The target is dTTP/UTP pyrophosphatase from Leptospira biflexa serovar Patoc.

Target sequence: MFVLKSASPRRKQILFDLGFDLKIDPEHIDESQKELESPLEYLERMVHSKLGTLFEPNNVYLAADTIVVYQNQILHKPIDTNDAFRILKILSGKNHSVFSGAALRHPNGTEYFYEETMIGFQNWNDFEINEYIKRSKPFDKAGSYGIQDKEGPVLQWIGSYTNVMGFPLRSFLSRHELWIGSWEERIMRRD

Starting binder sequence: MTLYGYLLLMQAIALNPDLTKEEALAQQEEVIKKFMRKVPKTPASERMLKVMKLQYNDSKNTPN

A model of the two together, with the target as the first chain:
């Protein structure tokens, strides 16, 4: 059984599109950033906390987390419209990074990996920022944006679209030997 | 070629340092065309094709 330790619809959809038959079992955790915790330290801690400690034989467990980082600071989800505007104004016309981390627990241990995608934003004025907030209502998204949003602020990226959506697909595929047995079982059972 | 083999091939092309952007895009297009010819259309294969197209779009959207 492949167990996804996330409630994210986007992560669920990506793994479903890859052909996995998923059990969804998210872990409830404190997502507060600690003082002096670097962005990458926070990401690794969140991924392991979301993975939890539950282990059953024949299960593979996957947890993931995503952060938006500008100038070594995490831009968390906005608390309201004014905060969303502030964040989008900071990022407007700039480059920033999105990091998605994941941990895969299998019978022989736990493997942590992460992926960076660099994002270039369009240079928006205040009107364009406000219109986007009204249109997309980005209050559940780190950095106050989604790469999938219609007429959104993303101009270009170096890395992967799925990483920005919240899943480090390139790094996951590079580790296919750790999970391919479960995928082959699914293919064989398609009949 | 297995279904997961197509995704791994798309990635290997994207990460090949010996290919120009134009060569990588052309090769990825051929992998997608082969998938569409060889793999029966099912809901599962259509979802995998969506992922392959995202892999292609990543290569296309990267600056030169």
């Amino acid at each position: 059984m492949f167990v996804l330790k996330s409630a994210s619809p986007r992560r669920k959809q990506i793994l479903f599109d890859l052909g996995f038959d998923l059990k969804i079992d998210p872990e409830h955790i404190d997502e507060s950033q600690k003082e002096l915790e670097s962005p990458l330290e926070y990401l690794e801690r969140m991924v392991h906390s979301k993975l939890g400690t539950l282990f059953e034989p024949n299960n593979v467990y996957l947890a993931a987390d995503t952060i938006v980082v500008y100038q070594n600071q995490i831009l968390h989800k906005p608390i309201d419209t004014n905060d969303a505007f502030r964040i989008l104004k900071i990022l407007s016309g700039k480059n920033h990074s999105v990091f998605s981390g994941a941990a895969l627990r299998h019978p022989n241990g736990t493997e942590y990996f992460y992926e960076e995608t660099m994002i270039g934003f369009q240079n928006w004025n205040d009107f364009e920022i406000n219109e986007y907030i009204k249109r997309s209502k980005p209050f559940d998204k780190a950095g106050s944006y989604g790469i999938q949003d219609k007429e959104g602020p993303v101009l270009q990226w170096i890395g992967s679209y799925t990483n920005v959506m919240g899943f480090p697909l390139r790094s996951f595929l590079s580790r296919h030997e750790l999970w391919i047995g479960s995928w082959e079982e699914r293919i064989m059972r398609r009949d | 070629m297995t279904l997961y083999g197509y995704l791994l091939l798309m990635q290997a092309i994207a990460l090949n340092p010996d290919l120009t952007k134009e060569e990588a895009l052309a090769q990825q297009e051929e992998v997608i065309k082969k998938f569409m010819r060889k793999v029966p259309k099912t809901p599962a294969s259509e979802r995998m094709l969506k992922v392959m197209k995202l892999q292609y779009n990543d290569s296309k959207n990267t600056p030169n």

Every structure and mutational effect here is computationally predicted, not measured.

## Design 1: p.Gln11Glu

The starting binder is our template. Its Gln11, in helix 1, touches target Leu173 and hydrogen-bonds to Ser174 and the Arg170 backbone. Does glutamate give better affinity?

Result: No, predicted affinity is much poorer. Glu11 forms a salt bridge with target Arg170, but loses the other partners as the binder shifts. A negative charge may be unwelcome beside hydrophobic Leu173.

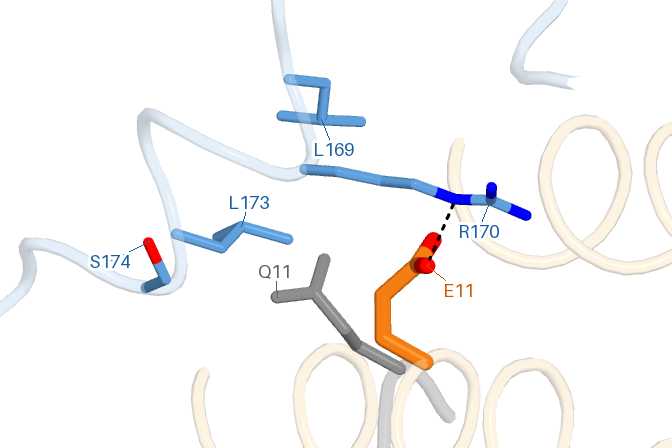
Binder p.Gln11Glu (old side chain gray, new orange), with target Arg170, Leu173 and Ser174 in blue. Each close-up shows one of several predicted models, with close polar atoms joined by dashes; the description keeps to bonds found in a majority of the models.

## Design 2: p.Asp58Pro

Binder Asp58, in helix 3, touches target Ser160 and hydrogen-bonds to Trp157 and the Tyr161 backbone. How does proline affect affinity?

Result: Predicted affinity falls sharply, and the binder cannot be placed reliably. Proline lacks the hydrogen-bonding carboxylate and probably distorts the helix.

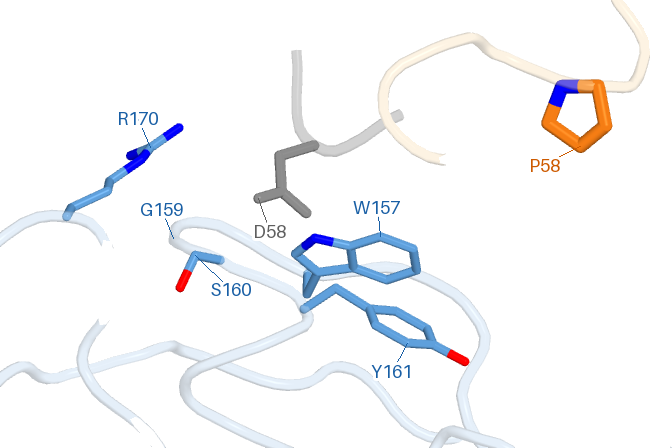
p.Asp58Pro overlaid on the template's pose, near target Trp157, Ser160 and Tyr161.

## Design 3: p.Leu8Val, p.Leu15Ala, p.Arg47Lys

In helix 1, binder Leu8 contacts target Leu173 and His176, while Leu15 grazes target Arg170. Binder Arg47, in helix 3, meets target Phe16 and Asp17. Are these mutations likely to harm binding?

Result: Yes, they are predicted to be very harmful. No dependable binding arrangement emerges, so contacts cannot explain the loss.

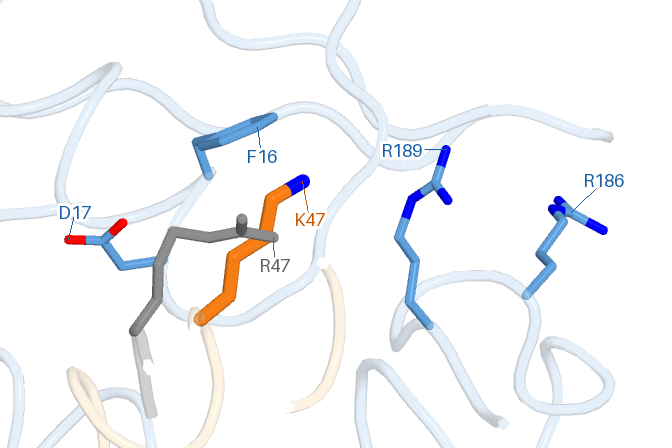
p.Arg47Lys with target Phe16 and Asp17.

## Design 4: p.Tyr4Trp

Binder Tyr4, in helix 1, rests against target Ile180 and Trp183. Does tryptophan give better affinity than the template has?

Result: Yes, predicted affinity is better, and this becomes the template. Trp4 leaves target Trp183, keeps Ile180 and reaches Leu18, Phe20, Phe172, Leu173 and His176. The larger ring probably covers this mostly hydrophobic patch more fully.

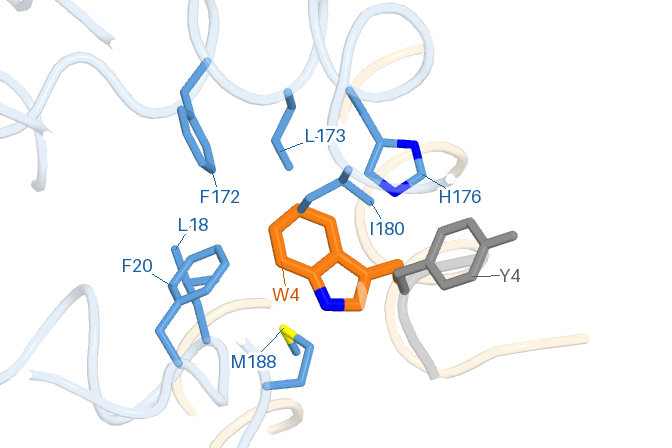
p.Tyr4Trp with target Leu18, Phe20, Leu173 and Ile180.

## Design 5: p.Leu7Pro, p.Leu54Val, p.Asp58Asn

Binder Leu7, in helix 1, brushes target Leu18 and Leu173. In helix 3, Leu54 contacts target Tyr161, and Asp58 hydrogen-bonds to target Trp157 and the Tyr161 backbone. Is this combination likely to hurt binding?

Result: Yes, severe harm is predicted, with no reliable placement. Proline may disrupt helix 1, though any of the mutations could contribute.

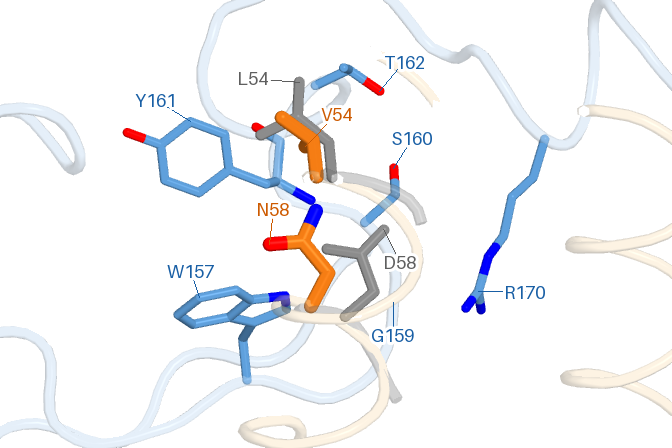
p.Asp58Asn and p.Leu54Val overlaid on the template's pose, near target Trp157 and Tyr161.

## Design 6: p.Gln55Tyr

Binder Gln55, in helix 3, only just reaches target Leu173. Does tyrosine improve affinity?

Result: Yes, modelled affinity improves, making this the template. Tyr55 lies against target Leu169, Arg170 and Leu173, where its ring plausibly buries nonpolar surface that glutamine leaves open.

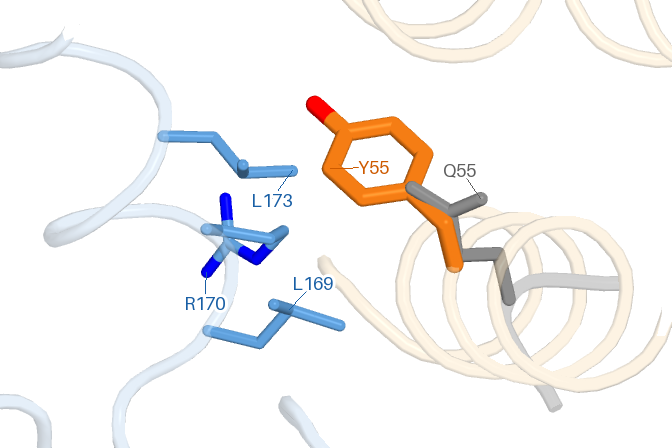
p.Gln55Tyr with target Leu169, Arg170 and Leu173.

## Design 7: p.Trp4Val, p.Leu8Ala, p.Pro63Asn

Binder Trp4 now contacts target Leu18, Phe20, Leu173, Ile180 and Met188. Binder Leu8 meets target His176, and Pro63, in the binder's tail loop, meets target Ile158. Do these mutations give better affinity?

Result: No, predicted affinity is far poorer. Val4 and Ala8 keep no stable contact, and Asn63 merely skims target Ile158. Lost hydrophobic packing is the likely cause, though each mutation's share is unknown.

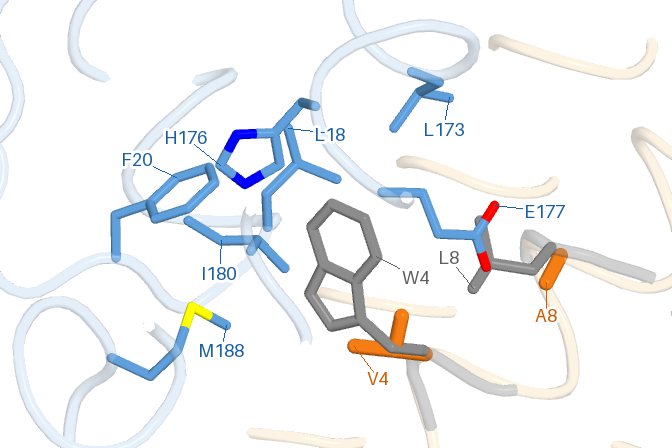
p.Trp4Val and p.Leu8Ala with target Leu18, Phe20, His176 and Ile180.

## Design 8: p.Arg47His

Binder Arg47 lies against target Phe16 and Asp17, near the like-charged Arg189. What does histidine do to affinity?

Result: Computed affinity decreases. His47 keeps the packing and hydrogen-bonds to target Asp17, but binder Lys50 loses its salt bridge to that residue. Mostly uncharged histidine probably compensates poorly.

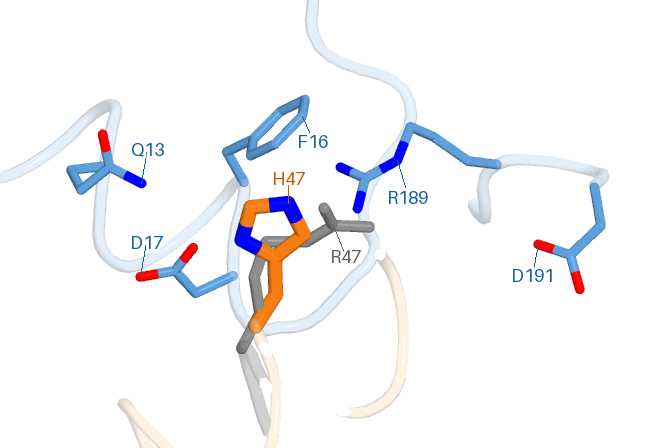
p.Arg47His with target Phe16, Asp17 and Arg189.

## Design 9: p.Gln11Val

Binder Gln11 now touches target Leu173 and hydrogen-bonds to the Ser174 backbone. Is valine likely to harm binding?

Result: No, it is predicted to be neutral, and the template stays. Val11 retains target Leu173, and binder Leu15 gains contact with target Ser174. Glutamine's hydrogen bond seems dispensable, suggesting that charge is glutamate's problem here.

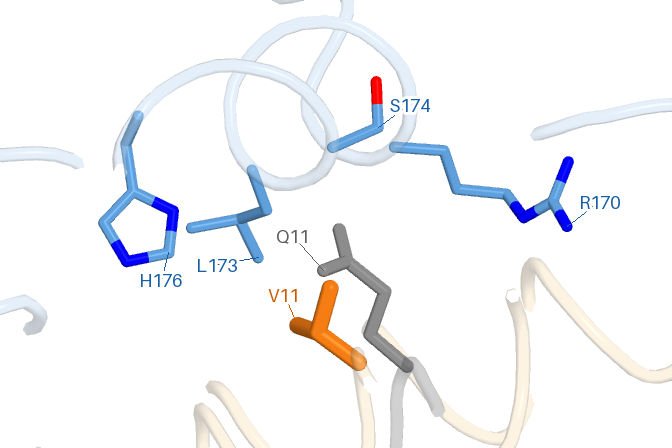
p.Gln11Val with target Leu173 and Ser174.

## Design 10: p.Leu54Lys

Binder Leu54 sits against target Thr162. Does lysine give better affinity?

Result: No, expected affinity is much poorer, and the binder's position becomes uncertain. Burying a charge in place of leucine may be costly.

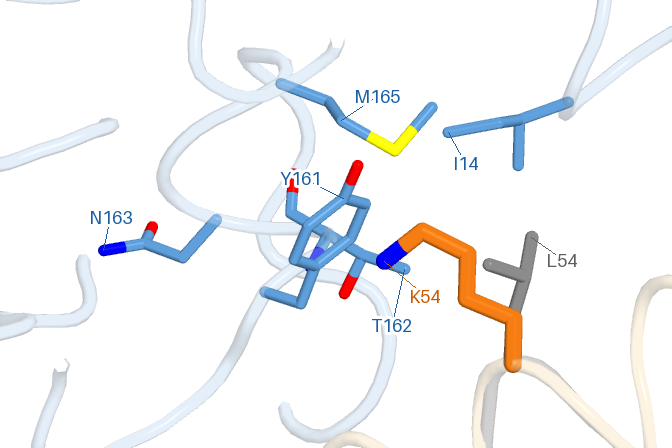
p.Leu54Lys overlaid on the template's pose, near target Tyr161 and Thr162.

## Design 11: p.Trp4Met, p.Gln11Val, p.Thr62Ser

Binder Trp4 covers the patch around target Leu18, Gln11 meets target Leu173 and Ser174, and the binder's tail residue Thr62 touches target Arg170. How do these mutations affect affinity?

Result: Predicted affinity increases, and all three enter the template. Met4 contacts target Leu18 and Trp179, Val11 keeps target Leu173, and binder Ser62 and the Asn64 backbone hydrogen-bond to target Arg170. Since valine alone is neutral, methionine's flexible fit or the anchored tail may help, but neither is isolated.

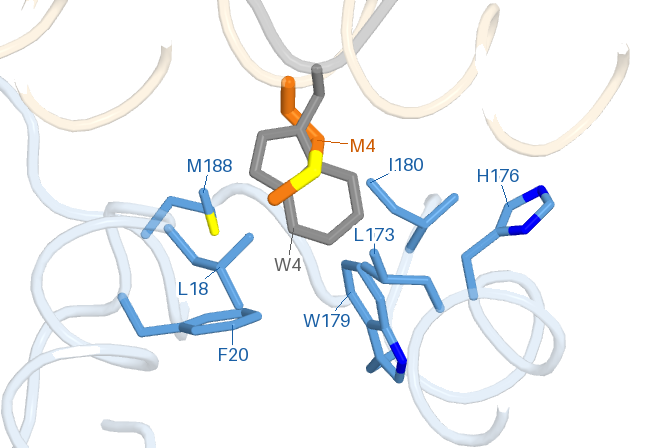
p.Trp4Met with target Leu18, Phe20 and Trp179.

## Design 12: p.Arg47Lys

Binder Arg47 still contacts target Phe16 and Asp17, close to Arg189. Is lysine alone likely to harm binding?

Result: No, the prediction is neutral, and the template stays. Lys47 keeps the same packing, so another long, positive side chain apparently serves. This casts suspicion on the leucine mutations in design 3, although that template differs.

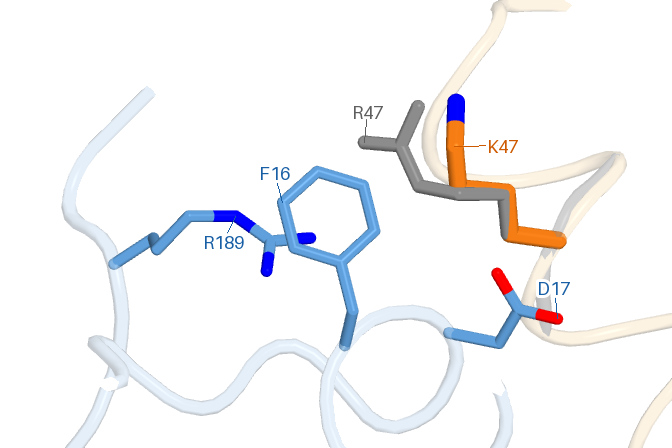
p.Arg47Lys with target Phe16, Asp17 and Arg189.

## Design 13: p.Leu15Lys, p.Ala26Lys, p.Ser62Asp

Binder Leu15 touches target Ser174, Ala26 in helix 2 has no lasting target contact, and Ser62 hydrogen-bonds to target Arg170. Do these charges improve affinity?

Result: No, predicted affinity is about equal, leaving the template unchanged. Lys15 hydrogen-bonds to the target's Ser174 backbone, and Asp62 forms a salt bridge with target Arg170. These may simply replace contacts of similar worth.

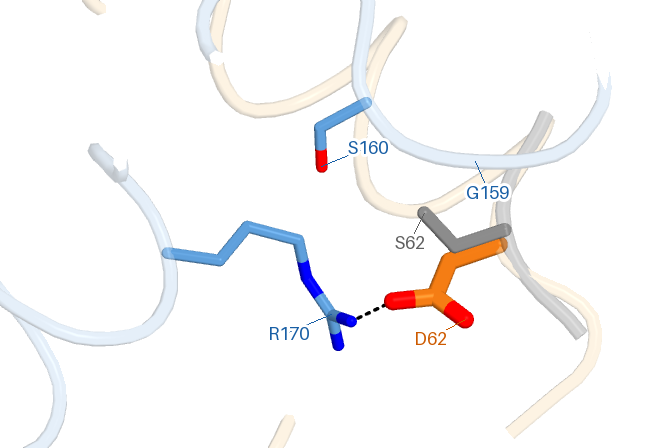
p.Ser62Asp with target Gly159, Ser160 and Arg170.

## Design 14: p.Met48Leu, p.Asp58Gln, p.Ser59Asp

Along binder helix 3, Met48 contacts target Leu18, Asp58 hydrogen-bonds to target Tyr161 and Thr162, and Ser59 grazes target Arg170. What happens to affinity?

Result: Modelled affinity drops steeply. Leu48 keeps target Leu18, but Gln58 only brushes target Gly159 and Arg170, and Asp59 has no steady partner. Glutamine may be too long for aspartate's hydrogen-bond network, though its effect is not isolated.

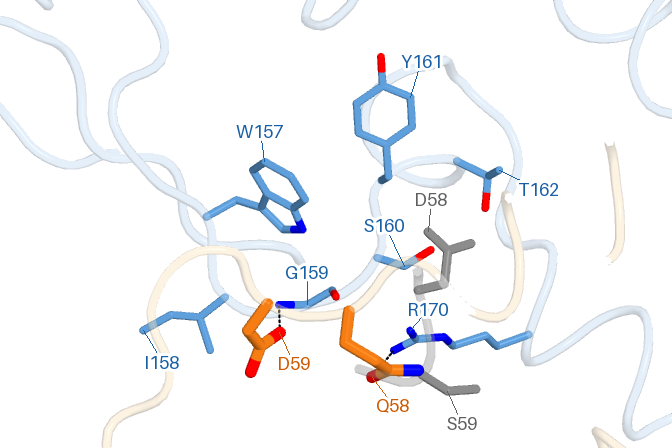
p.Asp58Gln and p.Ser59Asp with target Tyr161, Thr162 and Arg170.

## Design 15: p.Leu7Ile, p.Arg47Leu, p.Ser62Gly

Binder Leu7 touches target Leu173, Arg47 meets target Phe16 and Asp17, and Ser62 hydrogen-bonds to target Arg170. Are these mutations likely to impair binding?

Result: Yes, a large loss is predicted. Ile7 and Leu47 keep their packing partners, but the tail loses its hydrogen bonds to target Arg170. A looser tail and less positive charge beside target Asp17 could both matter.

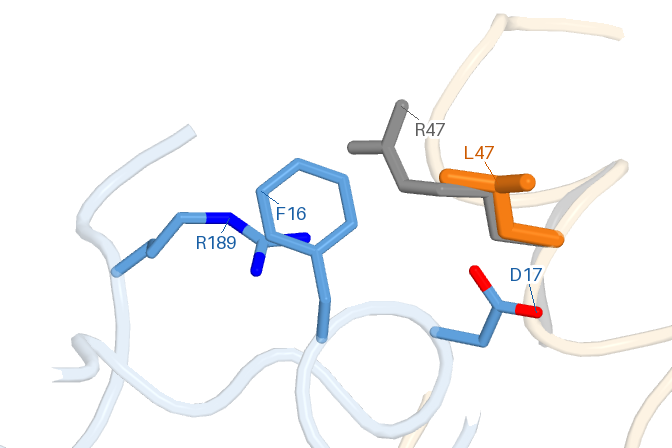
p.Arg47Leu with target Phe16, Asp17 and Arg189.

## Design 16: p.Leu7Val, p.Val51Asp, p.Ser59Asp

Binder Leu7 contacts target Leu173, Val51 in helix 3 rests on target Asp17 and Leu18, and Ser59 skims target Arg170. Does this set give better affinity?

Result: No, computed affinity is far poorer. The binder docks differently, with Asp51 hydrogen-bonding to target Ser160, Tyr161 and Thr162. Its original acidic and hydrophobic neighbours probably disfavor a carboxylate, although the other mutations may contribute.

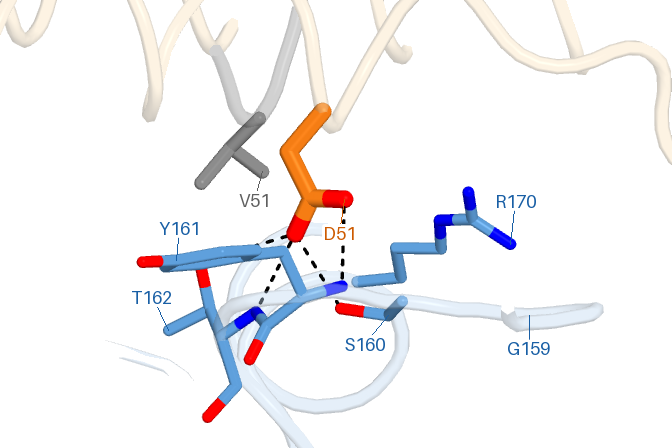
p.Val51Asp near target Ser160, Tyr161 and Thr162, with the template overlaid on the new pose.

## Design 17: p.Asn64Asp

The binder's terminal Asn64 hydrogen-bonds through its backbone to target Arg170. How does aspartate affect affinity?

Result: Predicted affinity shows no discernible change, and the template stays. Asp64 forms a salt bridge with target Arg170, perhaps worth little at a flexible chain end.

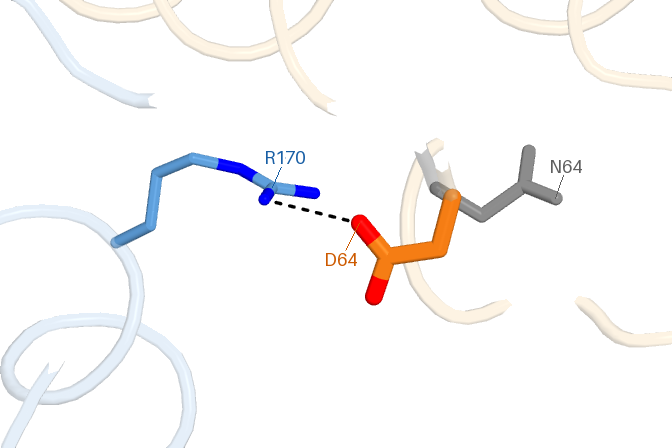
p.Asn64Asp with target Arg170.

## Design 18: p.Leu7Gln, p.Arg47Lys, p.Leu54His

Binder Leu7 meets target Leu173, Arg47 meets target Phe16 and Asp17, and Leu54 meets target Thr162. Is this combination likely to harm binding?

Result: Yes, it is predicted to be very harmful. The binder repositions, with Gln7, Lys47 and His54 hydrogen-bonding to target Thr162, Gln148 and Trp157, respectively. Because Lys47 alone is neutral, replacing one or both leucines with polar residues is the likelier cause.

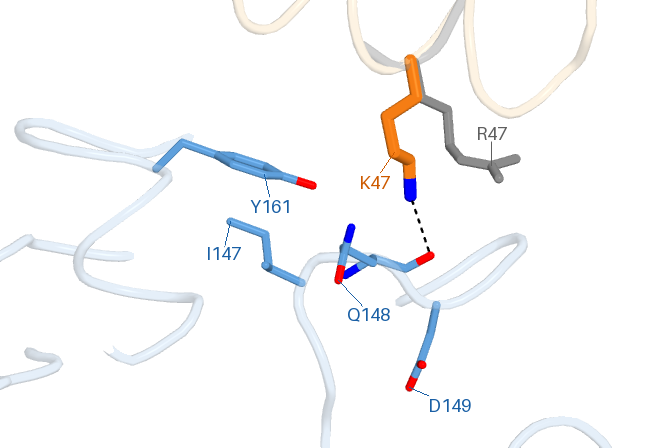
p.Arg47Lys near target Gln148 and Asp149, with the template overlaid on the new pose.

## What does this target want?

Design 11 is the best overall, with a confidently modelled interface and far better predicted binding than the start. It carries p.Tyr4Met, p.Gln11Val, p.Gln55Tyr and p.Thr62Ser.

Final binder sequence: MTLMGYLLLMVAIALNPDLTKEEALAQQEEVIKKFMRKVPKTPASERMLKVMKLYYNDSKNSPN

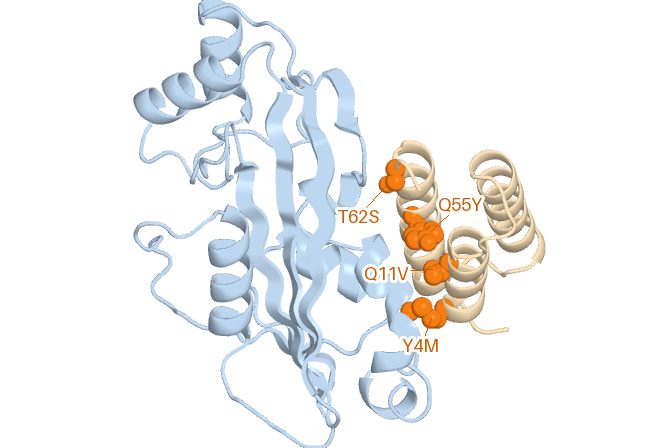
The final complex, with the target pale blue, the binder pale orange and side chains that differ from the start as orange spheres.

The predictions favor a hydrophobic binder face over target Leu18 and Leu173: methionine or tryptophan at position 4, leucines at 7 and 8, valine at 51 and tyrosine at 55. Position 11 accepts uncharged valine or glutamine, and binder Leu54 extends the packing to target Thr162.

Around that face, they favor binder Asp58 hydrogen-bonding to target Tyr161 and Thr162, arginine or lysine at 47 with Lys50 beside target Asp17, and serine or aspartate at 62 to engage target Arg170.

They disfavor helical prolines, smaller side chains at binder positions 4 and 8, negative charge at 11 or 51, and lysine at 54, although several of these lessons rest on combined mutations. A new salt bridge to target Arg170 does not by itself improve predicted affinity.